An aspartate on a loop of the target, with a proline beside it, receives hydrogen bonds from both chains of the starting antibody Fv. The target is a deazaflavin-dependent oxidoreductase of the nitroreductase family, from Microbacteriaceae. Nothing here has been tested at the bench: the structures and all effects on binding are a model's predictions.

Target sequence: MLNPLTLRAARSGRGPFSLVEHVGRKSSRTFEAPLILAEVPDGFVAELTYGDRVNWYRNLVAGGGRVFHRGEWYRVVAVEPYGVEEGLRAFGAHASWVLRVLRRREFRLLRVAGP

Starting Fv: VH: QVQLQQPGTELVNPGASLKMSCKTSGYTSKIYSTHWVKQTPGQGLEWIGAIATGSGYTSYSQKFKGKATLTTDTSSSTAYMQLSSLTSEDSAVYYCARNLEVEDDYWGQGTSVTVSS VL: QIVLTQSPSSLAVSVGEKVTLSCKSSQSYVSIQYGKDLFAWYQQKSGRSPKLLLHWASTRQSGVPDRFTGSGSGTDFTLTISSVKAEDLAVYYCQQGDGTYYTFGGGTKLEIK

Modelled complex:
């Protein structure tokens, strides 16, 4: 239900949402998942709210993809583990507090190439 | 094509601060990082820190916390590094670079800083 | 912070010889995608900026000759130059980063006899 509204917001390039483009492991179809990502040097940090078995993540790991952030697309060149404390810091003090209260501990770095 | 322009040399007095620039040309409103690297004669490359231009997020090597401050000015496509409380140990060549560890790395030619002792 | 230890600190070889450079990391960083090690080799010739030779431990950058090969995984990495040429005179650095913090090795100076 929230995905259609968050998809429209993310596609505008405004607000807090980014899009993760991923390709289906069997279908080869392209999908987009809206997420709030934290920008760090050379990439974007994602928090895996529903763990590492969700489709967008598994598709991204298997077949690559792109990130749409503030109106621009960036090619994902690697998906990397990311430390819990560094992930919390990447989301800033307020968001970090919320993530800590919700016991969110799974972060990944989506490393992107330059243009 | 992307080019990073740095001033060639800086001569400064001990105890002063120095703010050096790294101007990117060929940039097209994309998120990028600027990395800063120190190289002293007889020593290797030392990573100082990096800044993400979109968020302003910075990370620093522990050795350079309190010594270096990284900023950006997106309107001029320029990254800055300020070194504080300069000593002769800060005499070095300082590089800016884009895209460490990934395809299409870009480096400035380096700024040679001499702190008169 | 990651510590990278390179060996040897310097060596001299003749043109045509095989050269093996070692780099040991204090930590293992491996991408989840395809199990690639997050590790790079740089070349720096005198008076010039560093140049990326290999990323992901073994992937050559465009224009890097085939005589340069990277190997190793986990914490132990090797750069091999199968038949050294005079233009390979340089200092070689290993480098590793986790997206937030980055480290260079101390370097290996390669000289040509």

Antibody residues carry H: for the heavy chain or L: for the light, and are numbered sequentially along each chain; target residues have no prefix. The aspartate is Asp42. The heavy chain covers the stretch from Glu39 to Asp42, while CDR-L1 lies along the strand around Val79. Each step is compared with the current lead, initially the starting Fv.

The first step, L:Gln33→Leu in CDR-L1, scores above the starting design. Glutamine touches only Val61, whereas leucine also lies against Gly64 and the strand from Val76 to Val79, and nearby L:Ser31 gains a hydrogen bond to the Val79 backbone. This valine-rich patch probably suits a hydrocarbon better than a polar amide. The variant becomes the current lead.

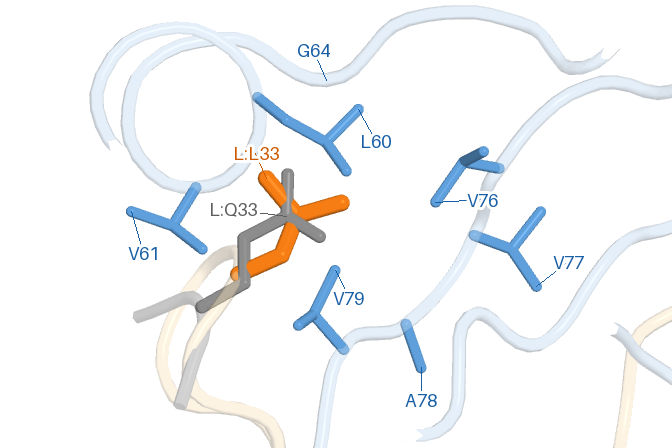
L:Gln33→Leu beside Val61, Gly64 and Val76 to Val79, with the old side chain gray, the new one orange and target residues blue. The close-ups each come from a single predicted structure, whose polar contacts are dashed; the text goes by what most predictions agree on, which may be fewer bonds.

In CDR-L3, L:Thr100→Asn scores level with the current lead. Both small polar residues hydrogen-bond to Tyr82 and rest on Glu86, so asparagine appears to do much the same job. Threonine stays.

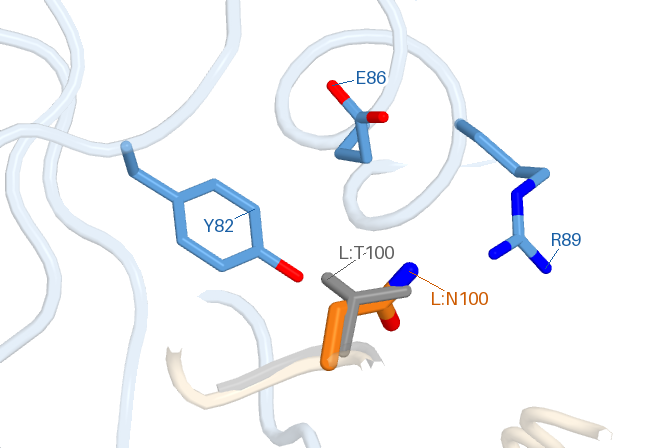
L:Thr100→Asn with Tyr82, Glu86 and Arg89.

H:Asn99→Gly, in CDR-H3, leaves the score about where it was. Either residue merely grazes Asp42, suggesting that the side chain contributes little. The change is not kept.

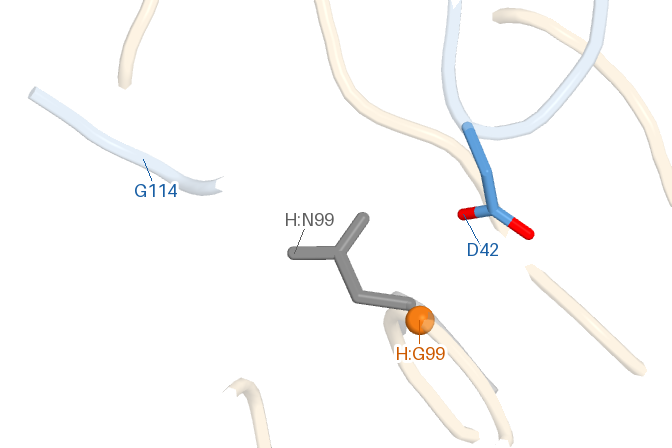
H:Asn99→Gly near Asp42 and Gly114.

Together, L:Leu33→Ile and L:Thr100→Arg score far below the current lead. Isoleucine, which branches closer to the backbone, reaches only Val61 and Val79 of leucine's patch. Arginine forms a salt bridge with Glu86, but gives up the Tyr82 hydrogen bond and brings positive charge close to Arg89. Poorer packing or repulsion could be responsible, and both changes are dropped.

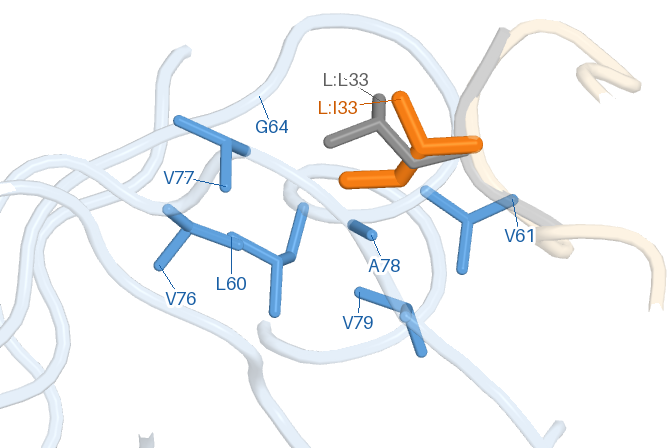
L:Leu33→Ile against Val61 and the strand from Val76 to Val79.

With H:Tyr57→Met in CDR-H2, the score holds steady. Tyrosine lies across Val40, Pro41, Arg89 and Ala90 and hydrogen-bonds to Arg89; methionine retains just Val40 and Ala90. That nonpolar contact may be sufficient, although without a gain the tyrosine remains.

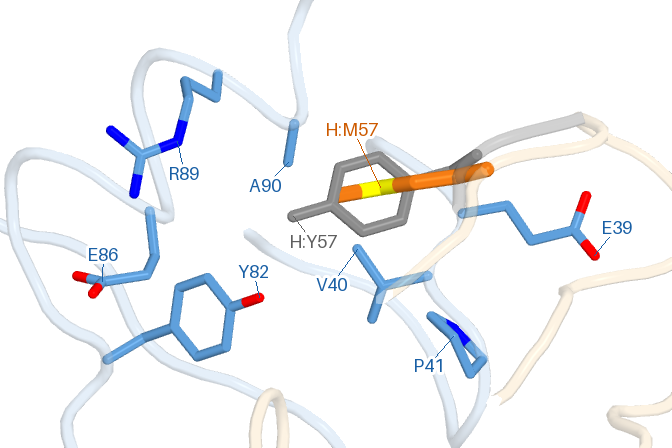
H:Tyr57→Met among Val40, Pro41, Arg89 and Ala90.

H:Ser33→Ala, in CDR-H1, scores on a par with the current lead. Alanine still sits against Pro41 but has no hydroxyl to offer Asp42. That hydrogen bond seems dispensable, perhaps because H:His35 and L:Tyr102 also serve the carboxylate. Serine is retained.

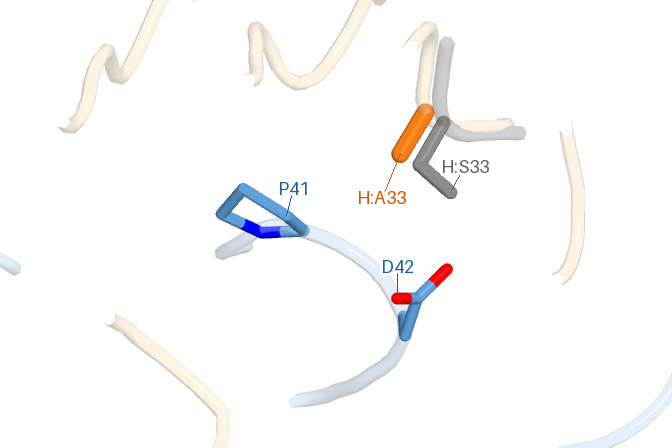
H:Ser33→Ala beside Pro41 and Asp42.

The pairing of H:Ser55→Lys and L:Leu33→Met scores well below the current lead, a large drop. In CDR-H2, serine nestles against Glu39 and hydrogen-bonds to its backbone. Lysine keeps only a bond made through its own backbone and places its charge near Arg70, while H:Ala52 and H:Gly54 lose their hold on Glu39. Methionine covers most of leucine's patch, missing Gly64. Suspicion therefore leans toward lysine, though neither change is tested alone and neither is kept.

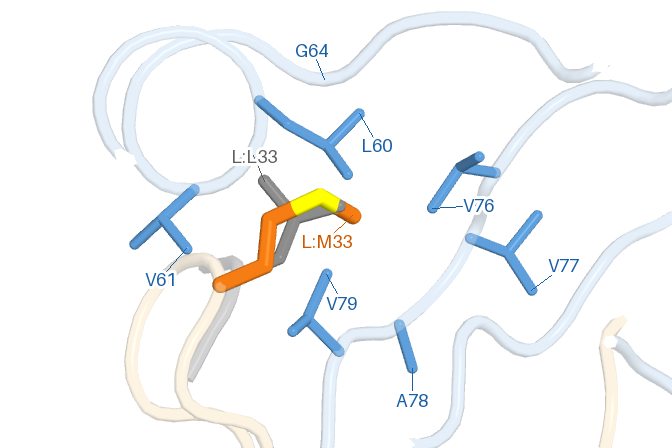
L:Leu33→Met with Val61, Gly64 and Val76 to Val79.

H:Ile31→Arg with L:Tyr102→Ser scores below the current lead. In CDR-H1, isoleucine contacts Glu39, His69 and Tyr74; arginine exchanges His69 for Phe44 and adds a salt bridge to Glu39. In CDR-L3, the short serine loses tyrosine's hydrogen bond to Asp42, and the one from H:Ser33 disappears too. Leaving Asp42 with fewer partners may outweigh the new ion pair. Both changes are set aside.

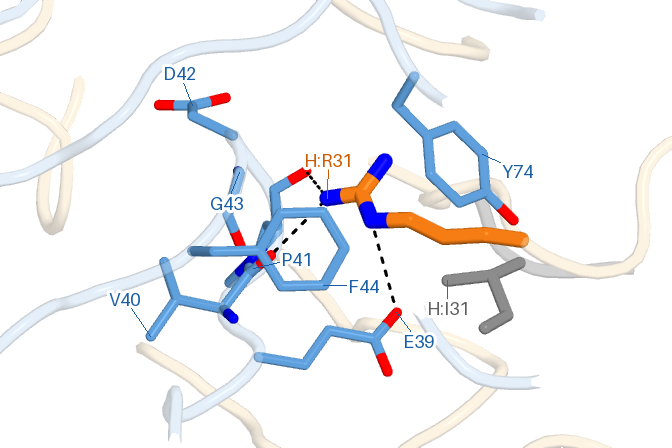
H:Ile31→Arg near Glu39, Phe44 and Tyr74.

Combining H:Ser33→Glu and L:Ser31→Ala puts the score far below that of the current lead. The model cannot place this variant reliably, so its contacts are unknown. In the lead's arrangement, glutamate would bring a larger, negative side chain up to Asp42, and alanine would lack the hydroxyl with which L:Ser31 can bond to the Val79 backbone. Either could do harm, and the pair is rejected.

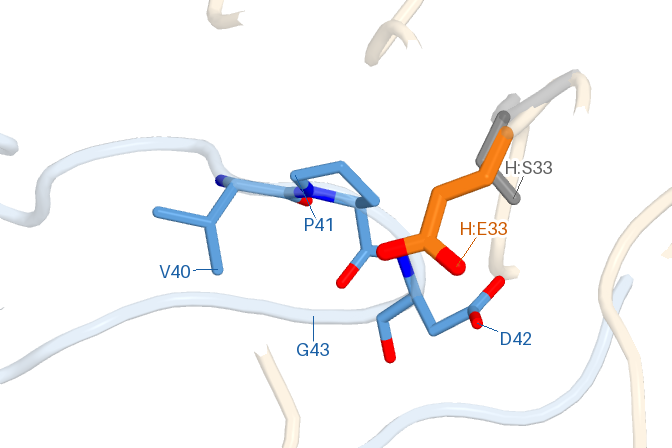
H:Ser33→Glu, laid onto the earlier design's pose, beside Pro41 and Asp42.

H:Ser29→Pro together with H:Leu100→Phe also scores far below the current lead. The serine, in CDR-H1, hydrogen-bonds to Glu72 and Tyr74 and touches Pro115; the leucine, in CDR-H3, only brushes Asp42. Proline would remove the hydroxyl and constrain the loop, and phenylalanine would add bulk. With no dependable structure for the variant, these explanations remain conjecture. Neither change carries forward.

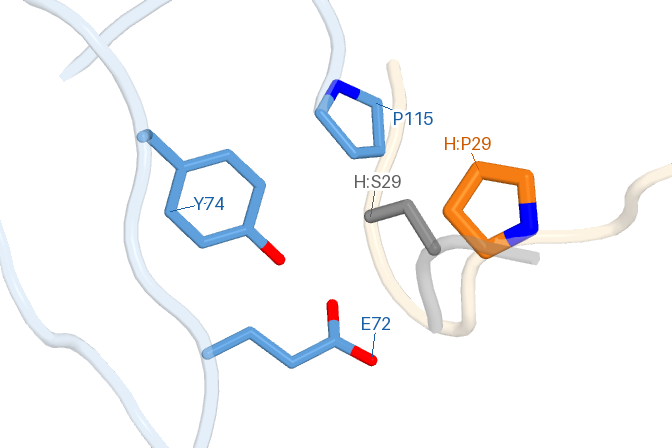
H:Ser29→Pro, laid onto the earlier design's pose, near Glu72, Tyr74 and Pro115.

When L:Trp56→Ile accompanies L:Thr100→Tyr, the design scores below the current lead. The CDR-L2 tryptophan rests on Val77, which isoleucine hardly reaches. Tyrosine keeps contact with Glu86 but loses the Tyr82 hydrogen bond, and H:Tyr57 and H:Thr58 no longer bond to Arg89. As with arginine earlier, a large residue at L:100 may disturb this corner, but both times another change shares the blame. The lead stands.

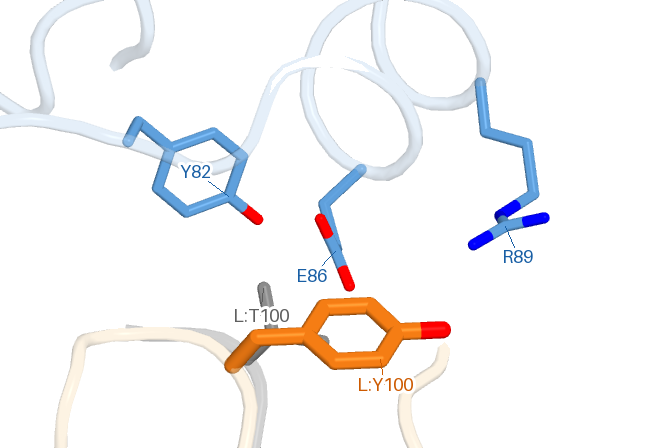
L:Thr100→Tyr with Tyr82, Glu86 and Arg89.

H:Tyr32→Phe plus L:Leu38→Val makes no appreciable difference to the score. Either ring at this CDR-H1 position just skims Glu39. In CDR-L1, valine preserves leucine's contact with Glu80 and adds Arg111. These conservative changes disturb little and are not adopted.

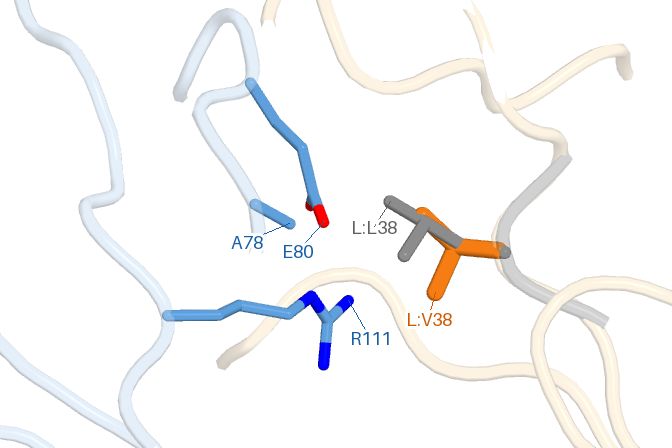
L:Leu38→Val near Ala78, Glu80 and Arg111.

In CDR-H2, H:Gly54→Asn scores about even with the current lead. Asparagine keeps glycine's backbone hydrogen bond to Glu39, adds another through its side chain and leans on Arg70. The extra contacts bring no evident benefit, possibly because water already satisfies these polar groups. Glycine stays.

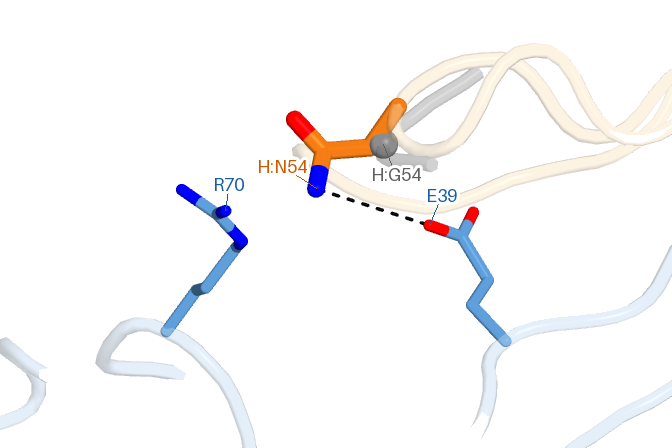
H:Gly54→Asn beside Glu39 and Arg70.

H:Ser33→Gln scores far below the current lead and is discarded. Glutamine still touches Pro41, but hydrogen-bonds to its backbone instead of to Asp42. Since alanine gives up the Asp42 bond without penalty, size is the likelier problem. A cramped site would also fit the result with glutamate.

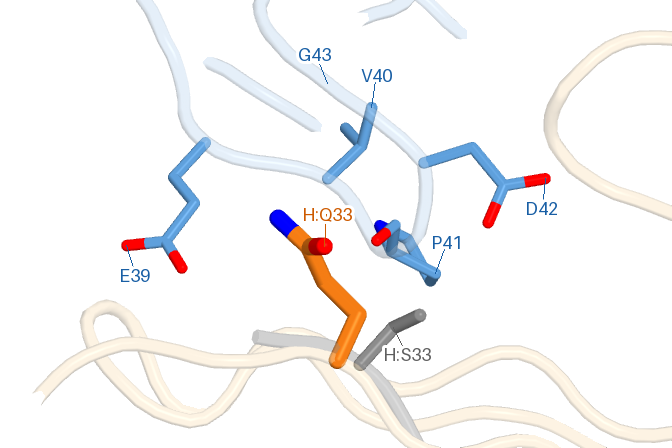
H:Ser33→Gln against the stretch from Glu39 to Gly43.

H:Tyr32→Arg and L:Asp98→Phe together score above the current lead. Where tyrosine skims Glu39, arginine lies against Tyr74 and Val112, with no salt bridge. In CDR-L3, phenylalanine is as marginal a contact as aspartate was, but it removes a negative charge near Glu80, which gains hydrogen bonds from L:Tyr29 and the L:Gly99 backbone. H:Ser29 and H:Lys30 give up some contacts in exchange. New packing, relief of repulsion or both may explain the gain, and the pair is carried into the new lead.

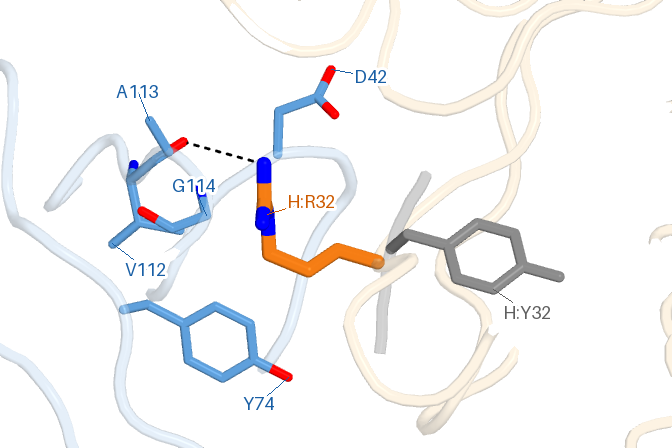
H:Tyr32→Arg with Tyr74, Val112 and Asp42.

Against this lead, H:Val102→Leu in CDR-H3 scores much the same. Neither residue makes lasting contact with the target, so the extra carbon presumably has nothing to act on. Valine remains.

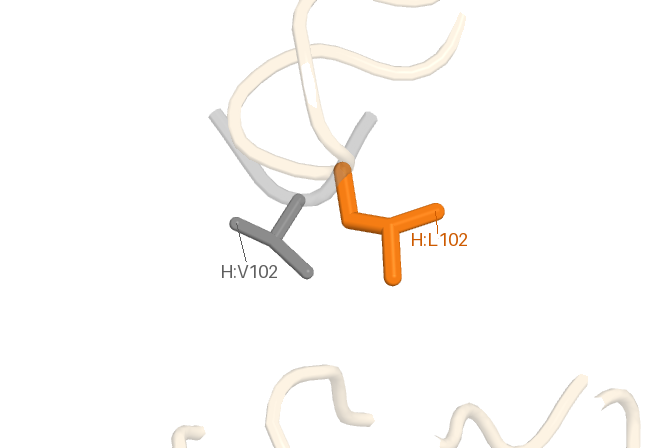
H:Val102→Leu, with no target residue close enough to be drawn.

H:Glu101→Thr with L:Tyr29→Leu leaves the score essentially unmoved. In CDR-H3, threonine rests on Asp42 and removes the negative charge that glutamate holds close to it. In CDR-L1, leucine forfeits tyrosine's packing and hydrogen bond with Glu80. A gain and a loss may cancel, or both may be minor. The lead is unchanged.

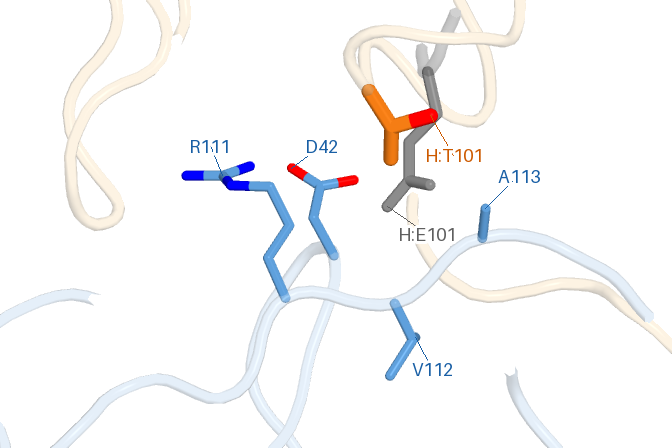
H:Glu101→Thr near Asp42 and Arg111.

The best design thus carries L:Gln33→Leu, H:Tyr32→Arg and L:Asp98→Phe. It scores above the starting Fv, and its interface is modelled with confidence.

Final Fv: VH: QVQLQQPGTELVNPGASLKMSCKTSGYTSKIRSTHWVKQTPGQGLEWIGAIATGSGYTSYSQKFKGKATLTTDTSSSTAYMQLSSLTSEDSAVYYCARNLEVEDDYWGQGTSVTVSS VL: QIVLTQSPSSLAVSVGEKVTLSCKSSQSYVSILYGKDLFAWYQQKSGRSPKLLLHWASTRQSGVPDRFTGSGSGTDFTLTISSVKAEDLAVYYCQQGFGTYYTFGGGTKLEIK

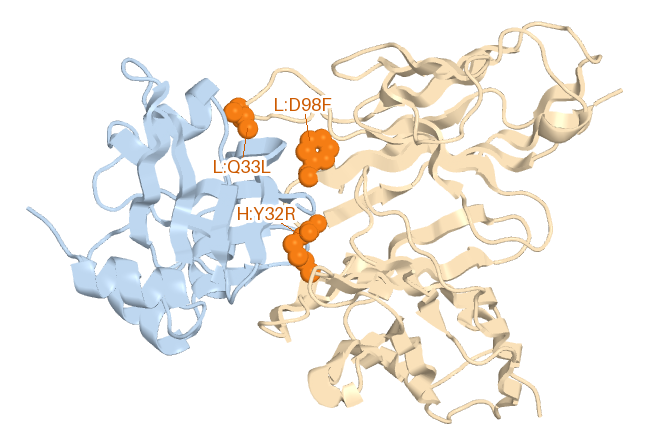
The whole final complex, with the target pale blue, the antibody pale orange and side chains that differ from the start as orange spheres.

For this target, the predictions favor a nonpolar side chain on the patch formed by Val61 and Val76 to Val79. Leucine at L:33 is the only gain traced to a single change; isoleucine and methionine appear only in pairs that score far lower. Beside it, L:Ser31 and L:Ile32 hydrogen-bond to the Val79 backbone, and L:Trp56 covers Val77. At Pro41 and Asp42, the preference is for a small residue at H:33, serine or alanine, with H:His35 and L:Tyr102 as hydrogen-bond partners for the aspartate. H:Ser55 holds Glu39, tyrosine or methionine at H:57 covers Val40 and Ala90, and L:100 accepts a small polar residue next to Tyr82. Arginine at H:32 and phenylalanine at L:98 are favored as a pair.

The clearest thing to avoid is a long side chain at H:33. On the weaker evidence of paired changes, the predictions also discourage positive charge near Arg70 or Arg89, bulk at L:100, proline at H:29 and stripping Asp42 of its partners. An added salt bridge or hydrogen bond is not in itself enough to improve predicted binding.